Engineer: The target is a head-tail adaptor protein from Clostridium.

Target sequence: MYRDIMTLIAVSNDGKDPDGYPQEAEHSTEVYADKQSVKRSEFYASMQSGVNAVTVFKTRVEDFEYASYTAVNGAVYEPTRVLHQGRKYQIQRTYVNPKDSDQIELTCSDLGVVQSG

Starting binder: NLMPRLLKRQHLRNLERNIRNAEIAIRAALKATKGKSKKTREAAVAFPVKQYRRFKRLYKRVLAQ

Modelled complex:
Amino acid sequence: MYRDIMTLIAVSNDGKDPDGYPQEAEHSTEVYADKQSVKRSEFYASMQSGVNAVTVFKTRVEDFEYASYTAVNGAVYEPTRVLHQGRKYQIQRTYVNPKDSDQIELTCSDLGVVQSG
Amino acid sequence: NLMPRLLKRQHLRNLERNIRNAEIAIRAALKATKGKSKKTREAAVAFPVKQYRRFKRLYKRVLAQ
Repeated sequence: MYRDIMTLIAVSNDGKDPDGYPQEAEHSTEVYADKQSVKRSEFYASMQSGVNAVTVFKTRVEDFEYASYTAVNGAVYEPTRVLHQGRKYQIQRTYVNPKDSDQIELTCSDLGVVQSG
Repeated sequence: NLMPRLLKRQHLRNLERNIRNAEIAIRAALKATKGKSKKTREAAVAFPVKQYRRFKRLYKRVLAQ
């Protein structure tokens, strides 16, 4: 049972700025989620690999799938970012436990300050 | 839980776009492989057909919520 929400963000390259130049486009979908803390050992291991894993989110696999964006050329962009309580995260790893296969775990690192543009 | 019901319209609109774009990709792949063998044409559409079926199924589930 999920007790929180998060915004899943798929990022595509089919956007244009006002001058017609390529620009990334964000496609946001709110989904039900649970936030989990990162264990101290996982934090230190992620720093050794150059990845600062901050937070793990869980959601339904089906919700993760419908948050994908399909462009007109048929390219499918899965979510790569999370917005939760005003903080933006990069999804570094996804995991589906075979024994609990309707859930997906998103191991995320903090992207820092929430900025537009 | 109340949050999925509050988001239903947004989720349906996202899925409708994905279904439509998968259909466009299927038609484009069939046009690009006109005159090729059945096996070649089936391979060319396999991915967007898989996506179309997945999103249609999920669309029906969201409608039923």

Analyst: Every structure and binding outcome here is computed, not measured.

Engineer: The first trial is L7A/I24V, in the binder's first helix. Could it cost the binder some grip?

Analyst: Neither Leu7 nor Ile24 has known contacts, since the starting design has no reliable placement. Yes, the predicted grip loosens. The variant is also unplaced, so contacts offer no explanation.

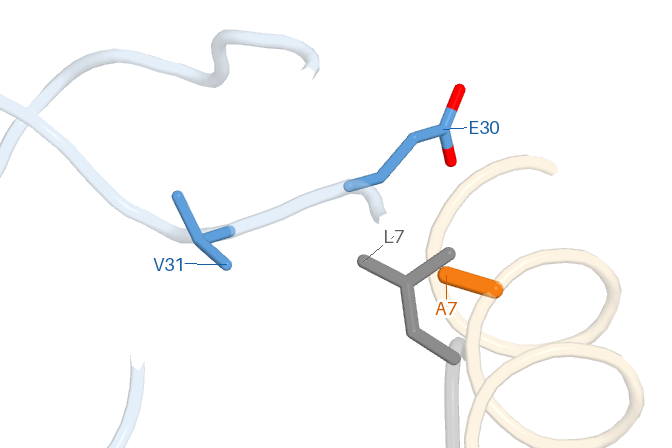
L7A near target Glu30 and Val31, with old side chains gray, new ones orange and target residues blue. Only one of the repeated predictions is pictured each time, with dashes for its possible hydrogen bonds; some don't hold up in repeat predictions, and the text doesn't count them.

Engineer: Gain, loss or no change from N18M/F47I, one change in each helix?

Analyst: A predicted loss. Neither the old nor the new residues have dependable contacts, and I cannot separate the two changes.

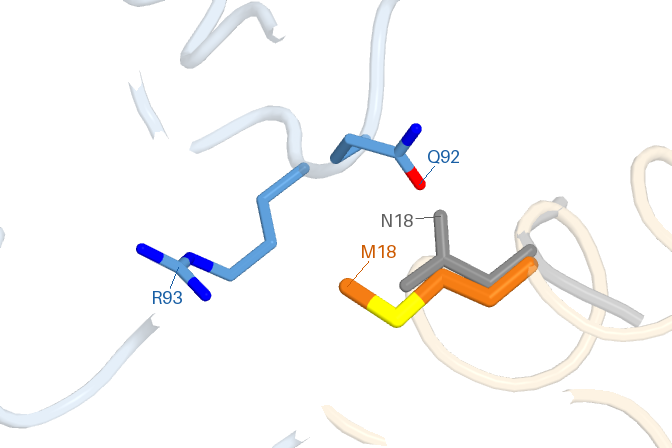
N18M near target Gln92 and Arg93, with the old binder overlaid on the new pose.

Engineer: Where does N14K/F47Y/F55H stand relative to the starting design?

Analyst: Behind it in predicted binding. The pose is uncertain before and after, leaving the cause open.

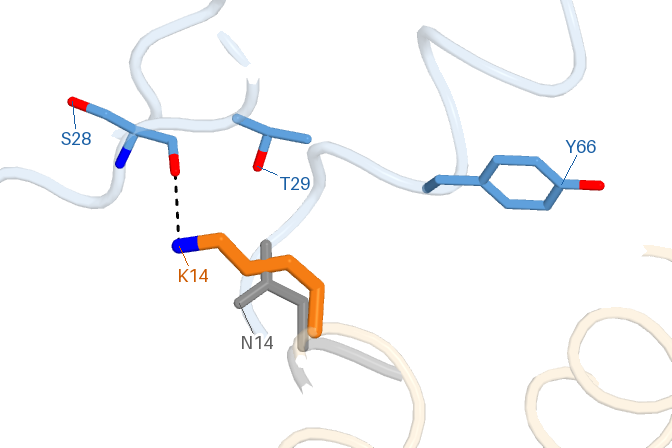
N14K near target Ser28, Thr29 and Tyr66.

Engineer: Does F47Y alone, in the second helix, lose or gain affinity?

Analyst: It gains predicted affinity and becomes the incumbent. The binder now has a credible pose, with Tyr47 against target Val76. A ring suits that nonpolar side chain, but phenylalanine has one too, so this contact doesn't explain the hydroxyl's benefit.

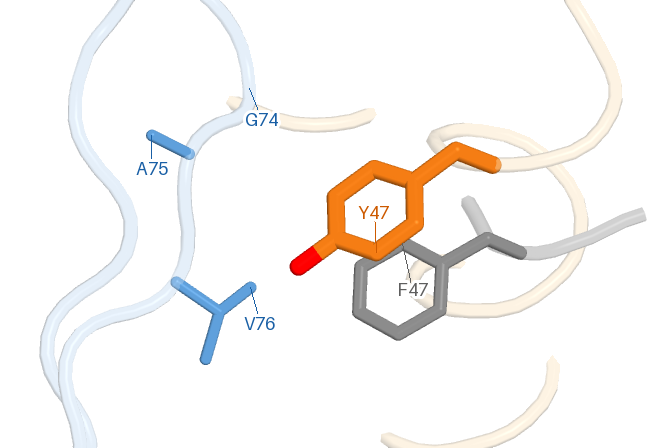
F47Y near target Gly74, Ala75 and Val76.

Engineer: Binder Asn18 hydrogen-bonds to the backbone of target Ser68 and Thr70, and both bonds to and rests on the Thr70 side chain. Could N18T weaken the grip?

Analyst: Yes, the predicted grip loosens sharply, and the pose becomes uncertain. Asparagine's amide can donate and accept hydrogen bonds at once, and threonine's shorter reach probably cannot span the same partners.

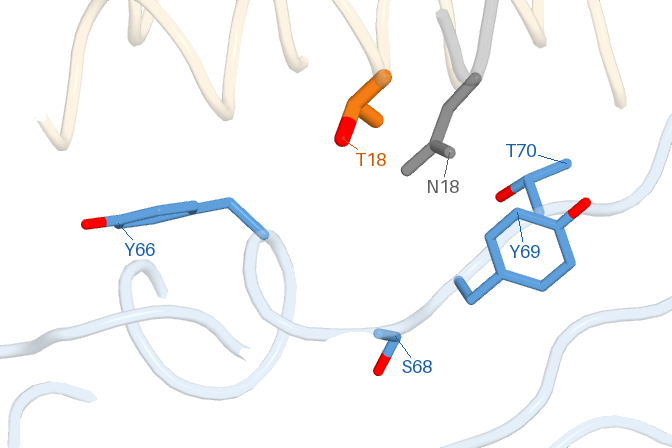
N18T near target Tyr66, Ser68, Tyr69 and Thr70.

Engineer: Binder Ala22 grazes target Thr70, while Val45 and Pro48 in the second helix make no lasting contact. Gain, loss or no change from A22L/V45T/P48Y?

Analyst: A predicted gain, and all three enter the incumbent. Leu22 lies against target Thr70 and Gly74. Tyr48 covers Gly74 and hydrogen-bonds to the backbone of target Asn73, while Thr45 stays off the target. Glycine leaves room for bulky neighbours, and removing proline may steady the helix, but no change earns individual credit.

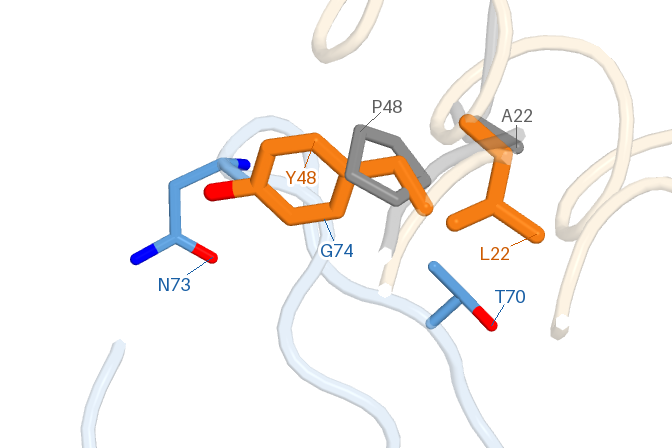
A22L and P48Y near target Thr70, Asn73 and Gly74.

Engineer: Binder Asn18 still bonds to target Ser68 and Thr70. Where does N18D stand against the incumbent?

Analyst: Far behind in the predictions, with no trustworthy pose. Aspartate has almost the same shape, but it is charged and its side chain cannot donate hydrogen bonds. The target backbone probably needs that donor.

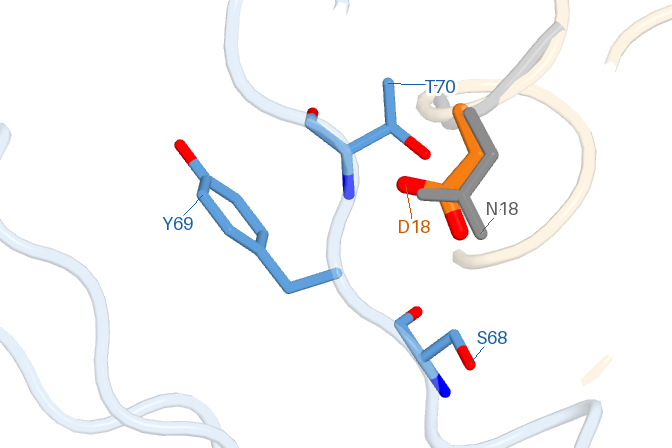
N18D overlaid on the earlier pose, near target Ser68, Tyr69 and Thr70.

Engineer: Binder Tyr47 rests on target Val76. Does Y47N lose or gain affinity?

Analyst: It loses a great deal of predicted affinity. Asn47 makes no lasting contact. Binder Arg17 loses its bond to the target Ser68 backbone and Leu22 leaves target Gly74, though binder Gln10 and Arg54 gain packing on target Glu30 and Glu65 respectively. Asparagine, polar and poorly suited to helices, may disturb the wider fit.

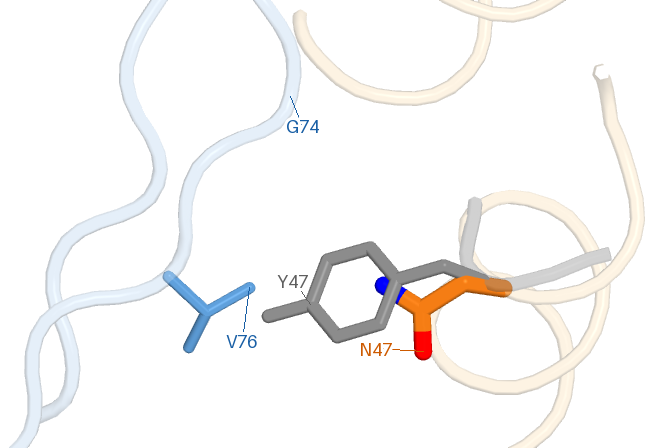
Y47N near target Gly74 and Val76.

Engineer: Alongside Asn18's bonds and Tyr47's packing, binder Asn21 bonds to the target Thr70 backbone and touches Thr70, Ala71 and Val72. Could N18D/N21Q/Y47F cost some grip?

Analyst: Yes, the modelled grip loosens greatly and no reliable pose remains. N18D does that by itself, so this says little about the other two.

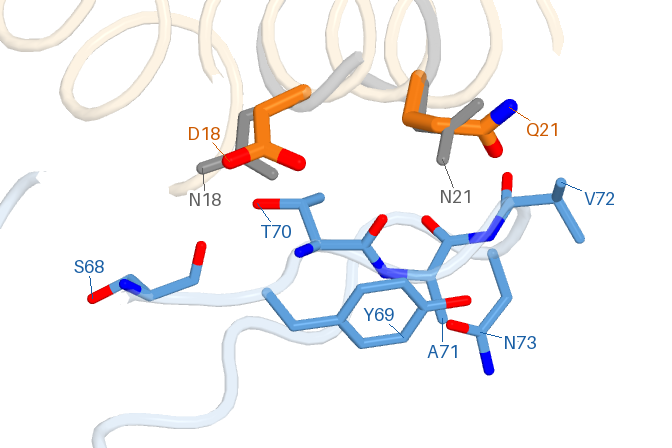
N18D and N21Q overlaid on the earlier pose, near target Ser68 through Asn73.

Engineer: Binder Arg17 hydrogen-bonds to the target Ser68 backbone and lies against Tyr69. Gain, loss or no change from R17M?

Analyst: A large predicted loss, with the placement now uncertain. Methionine keeps a long, flexible chain but lacks the charged, hydrogen-bonding tip, so packing alone seems insufficient.

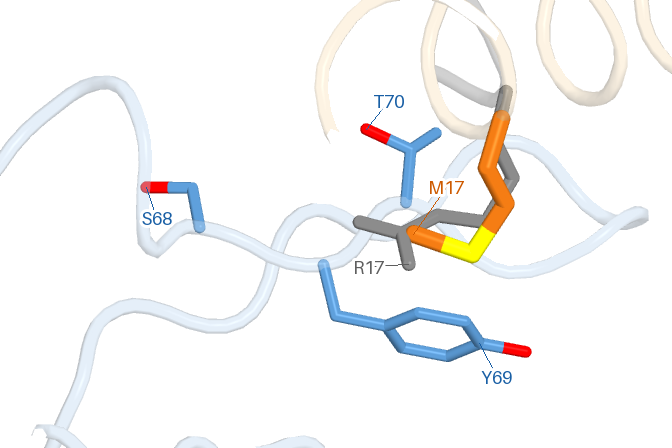
R17M near target Ser68, Tyr69 and Thr70.

Engineer: Binder Arg54, in the second helix, forms a salt bridge with target Glu65. Where does R54A stand?

Analyst: Far behind the incumbent in predicted binding, without a dependable pose. Alanine has neither reach nor charge, and pairing with this acidic target helix probably helps position the binder.

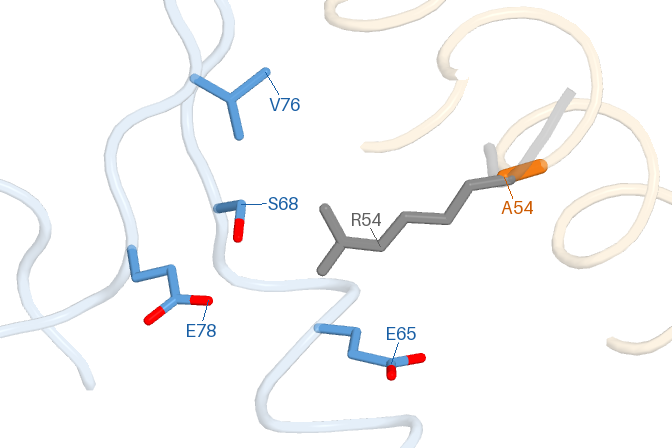
R54A near target Glu65, Ser68, Val76 and Glu78.

Engineer: Binder Gln51 touches target Val76, and binder Val62 touches target Tyr66. Does Q51N/V62L lose or gain affinity?

Analyst: It gains substantially in predicted affinity and becomes the incumbent. Both positions keep their partners, and Tyr47 adds a hydrogen bond to the target Val76 backbone. Binder Met3 loses a backbone bond to target Tyr32, while Leu7 and Asn21 stop packing on target Val31 and Thr70 respectively. The shorter amide may let the helix settle closer, and leucine may cover the ring better, but neither is tested alone.

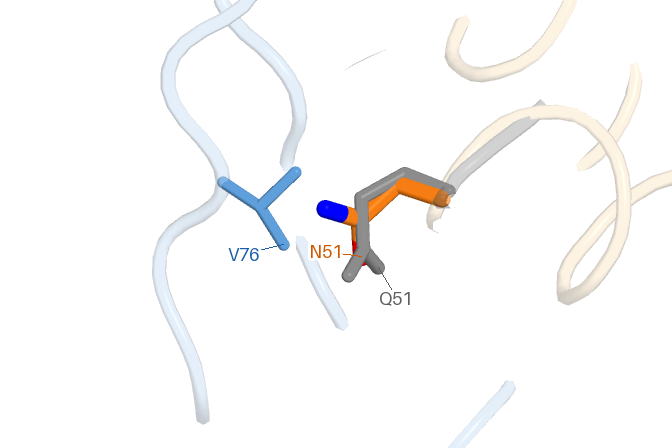
Q51N near target Val76.

Engineer: In this incumbent, binder Asn18 keeps its bonds to target Ser68 and Thr70. Could N18D cost grip here?

Analyst: Yes, the predicted grip again loosens sharply and the pose becomes unreliable. Improvements elsewhere apparently cannot make up for the missing amide.

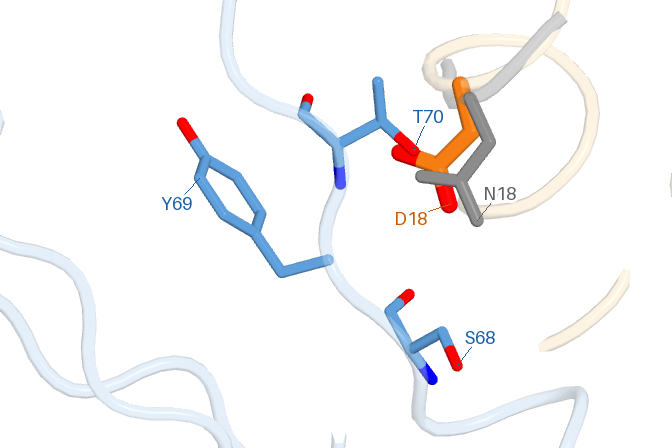
N18D overlaid on the incumbent's pose, near target Ser68, Tyr69 and Thr70.

Engineer: Binder Leu7 sits on target Glu30 and Tyr32, and binder Asn14 bonds to target Thr29 and the Tyr66 backbone. Gain, loss or no change from L7M/N14K?

Analyst: Essentially no predicted change, so the incumbent stays. Met7 additionally reaches target Ile5 and Val31. Lys14 bonds to and packs against target Thr29, trading the Tyr66 bond for one to the Ser28 backbone. Binder Asn21 regains packing on target Thr70, but Arg17 loses its Ser68 bond. These exchanges may cancel out.

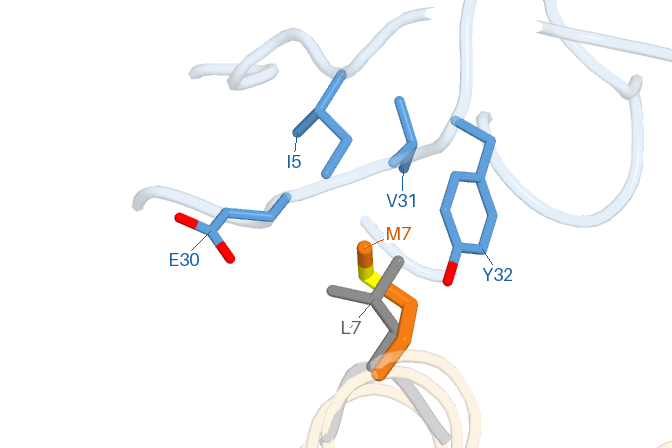
L7M near target Ile5, Glu30, Val31 and Tyr32.

Engineer: Binder Tyr47 both touches target Val76 and bonds to its backbone. Where does Y47M stand?

Analyst: About level with the incumbent in the predictions, and it is not kept. Met47 makes no lasting contact, so the tyrosine seems dispensable in this design. The earlier asparagine result may reflect that residue's own drawbacks, or a binder with less support elsewhere.

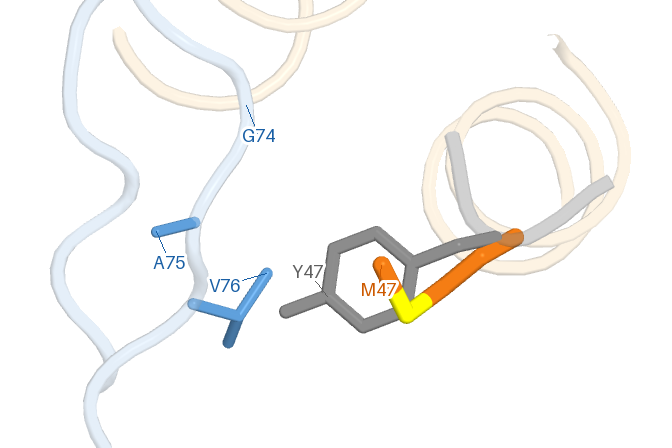
Y47M near target Gly74, Ala75 and Val76.

Engineer: Binder Ile24 only brushes target Val72. Does I24L lose or gain affinity?

Analyst: Neither, to any clear degree, in the predictions, and Ile24 stays. Leu24 has no persistent contact, which suggests a peripheral position.

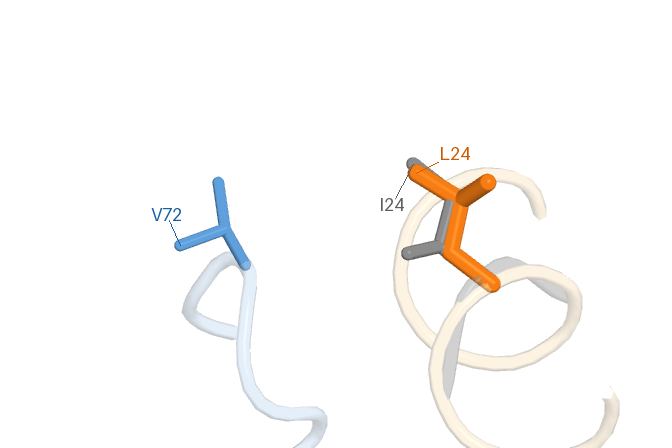
I24L near target Val72.

Engineer: Binder Leu7 packs against target Glu30 and Tyr32, Leu22 against Thr70 and Gly74, and Ile24 lightly against Val72. Could L7E/L22Q/I24T cost some grip?

Analyst: Yes, the predicted grip loosens greatly. Glu7 touches target Val31 and Tyr32 and bonds to the Tyr32 backbone, but sits near negatively charged target Asp63. Gln22 touches target Thr70 and bonds to the Gly74 backbone, while Thr24 skims Val72.

Binder Asn21 gains packing on target Thr70. However, binder His11 loses its bond to the target Glu30 backbone, Tyr47 its packing on Val76, and Arg54 its salt bridge to Glu78. Charge repulsion is a plausible cause, though the three changes are not separated.

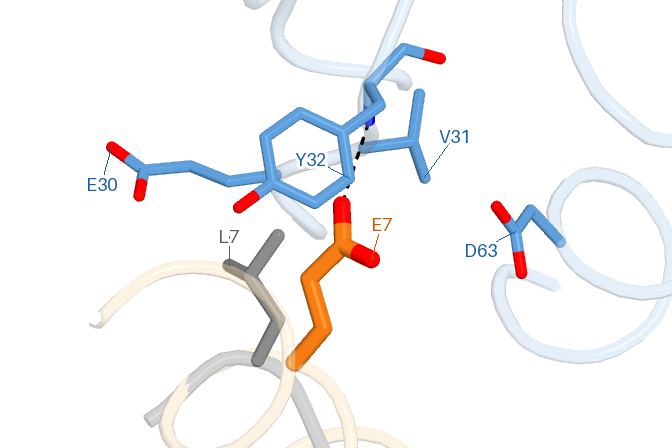
L7E near target Glu30, Val31, Tyr32 and Asp63.

Engineer: Binder Leu22 covers target Thr70 and Gly74, and Tyr47 holds Val76. Gain, loss or no change from L22A/Y47A?

Analyst: About no predicted change, and the incumbent stays. Ala22 just grazes target Thr70 and Ala47 makes no lasting contact, while binder Asn21 picks up packing on Thr70. The rest of the interface seems able to manage without these two large side chains.

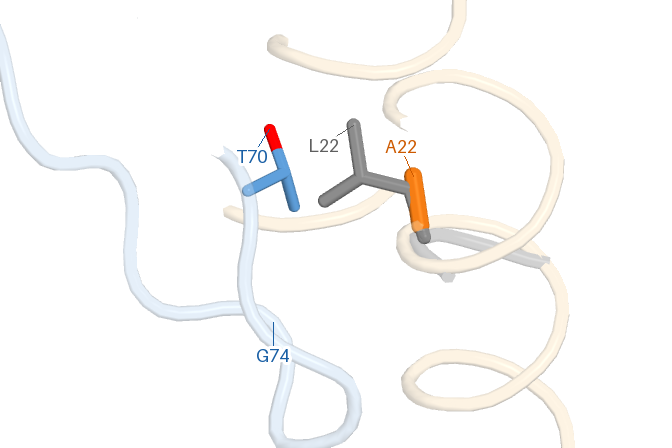
L22A near target Thr70 and Gly74.

Engineer: Binder Asn21 bonds to the target Thr70 backbone and touches Ala71 and Val72. Where does N21F stand?

Analyst: Far behind the incumbent in predicted binding. Phe21 lies against all three target residues but cannot make the hydrogen bond. Binder Arg17 also switches its bond from the target Ser68 backbone to Tyr69. Extra nonpolar contact probably cannot replace a bond to this strand's backbone.

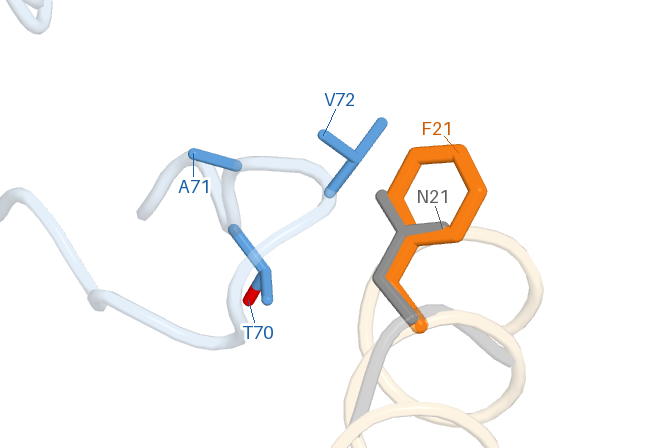
N21F near target Thr70, Ala71 and Val72.

Engineer: Which design is best overall?

Analyst: The one carrying A22L/V45T/F47Y/P48Y/Q51N/V62L. It has a confidently modelled interface and is predicted to bind far better than the start.

Final binder: NLMPRLLKRQHLRNLERNIRNLEIAIRAALKATKGKSKKTREAATAYYVKNYRRFKRLYKRLLAQ

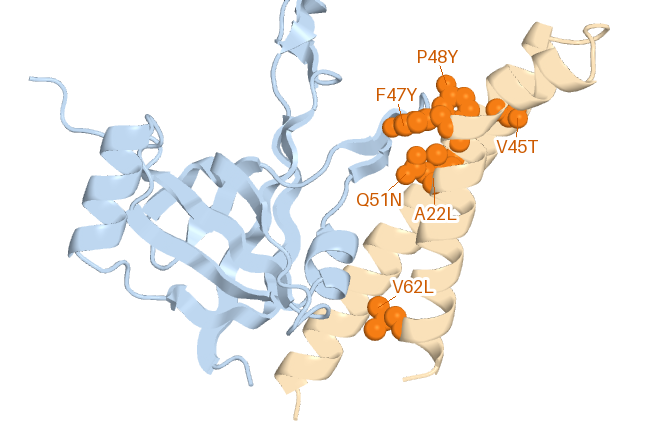
The final complex, with the target pale blue, the binder pale orange and side chains that differ from the start as orange spheres.

Engineer: What does this target want from a binder?

Analyst: The predictions favor hydrogen bonds to the target backbone around Ser68 and Thr70, supplied by arginine at binder position 17 and asparagines at 18 and 21. They also favor positive charge facing the target's acidic residues: binder Arg54 pairs with Glu65 and Glu78, and the untested Arg61 with Glu62.

Nonpolar packing surrounds these bonds. Binder Leu15, Leu58 and Leu62 meet target Tyr66, Tyr48 covers Gly74, and Phe55 joins the compact amide of Asn51 on Val76, though none is tested singly. Binder positions 22, 24 and 47 tolerate some substitution in the final design.

The predictions argue against aspartate or threonine at binder position 18, a nonpolar replacement at 17 or 21, and trimming Arg54. Asparagine at 47 fares badly in an earlier design, and negative charge at 7, near target Asp63, is suspect.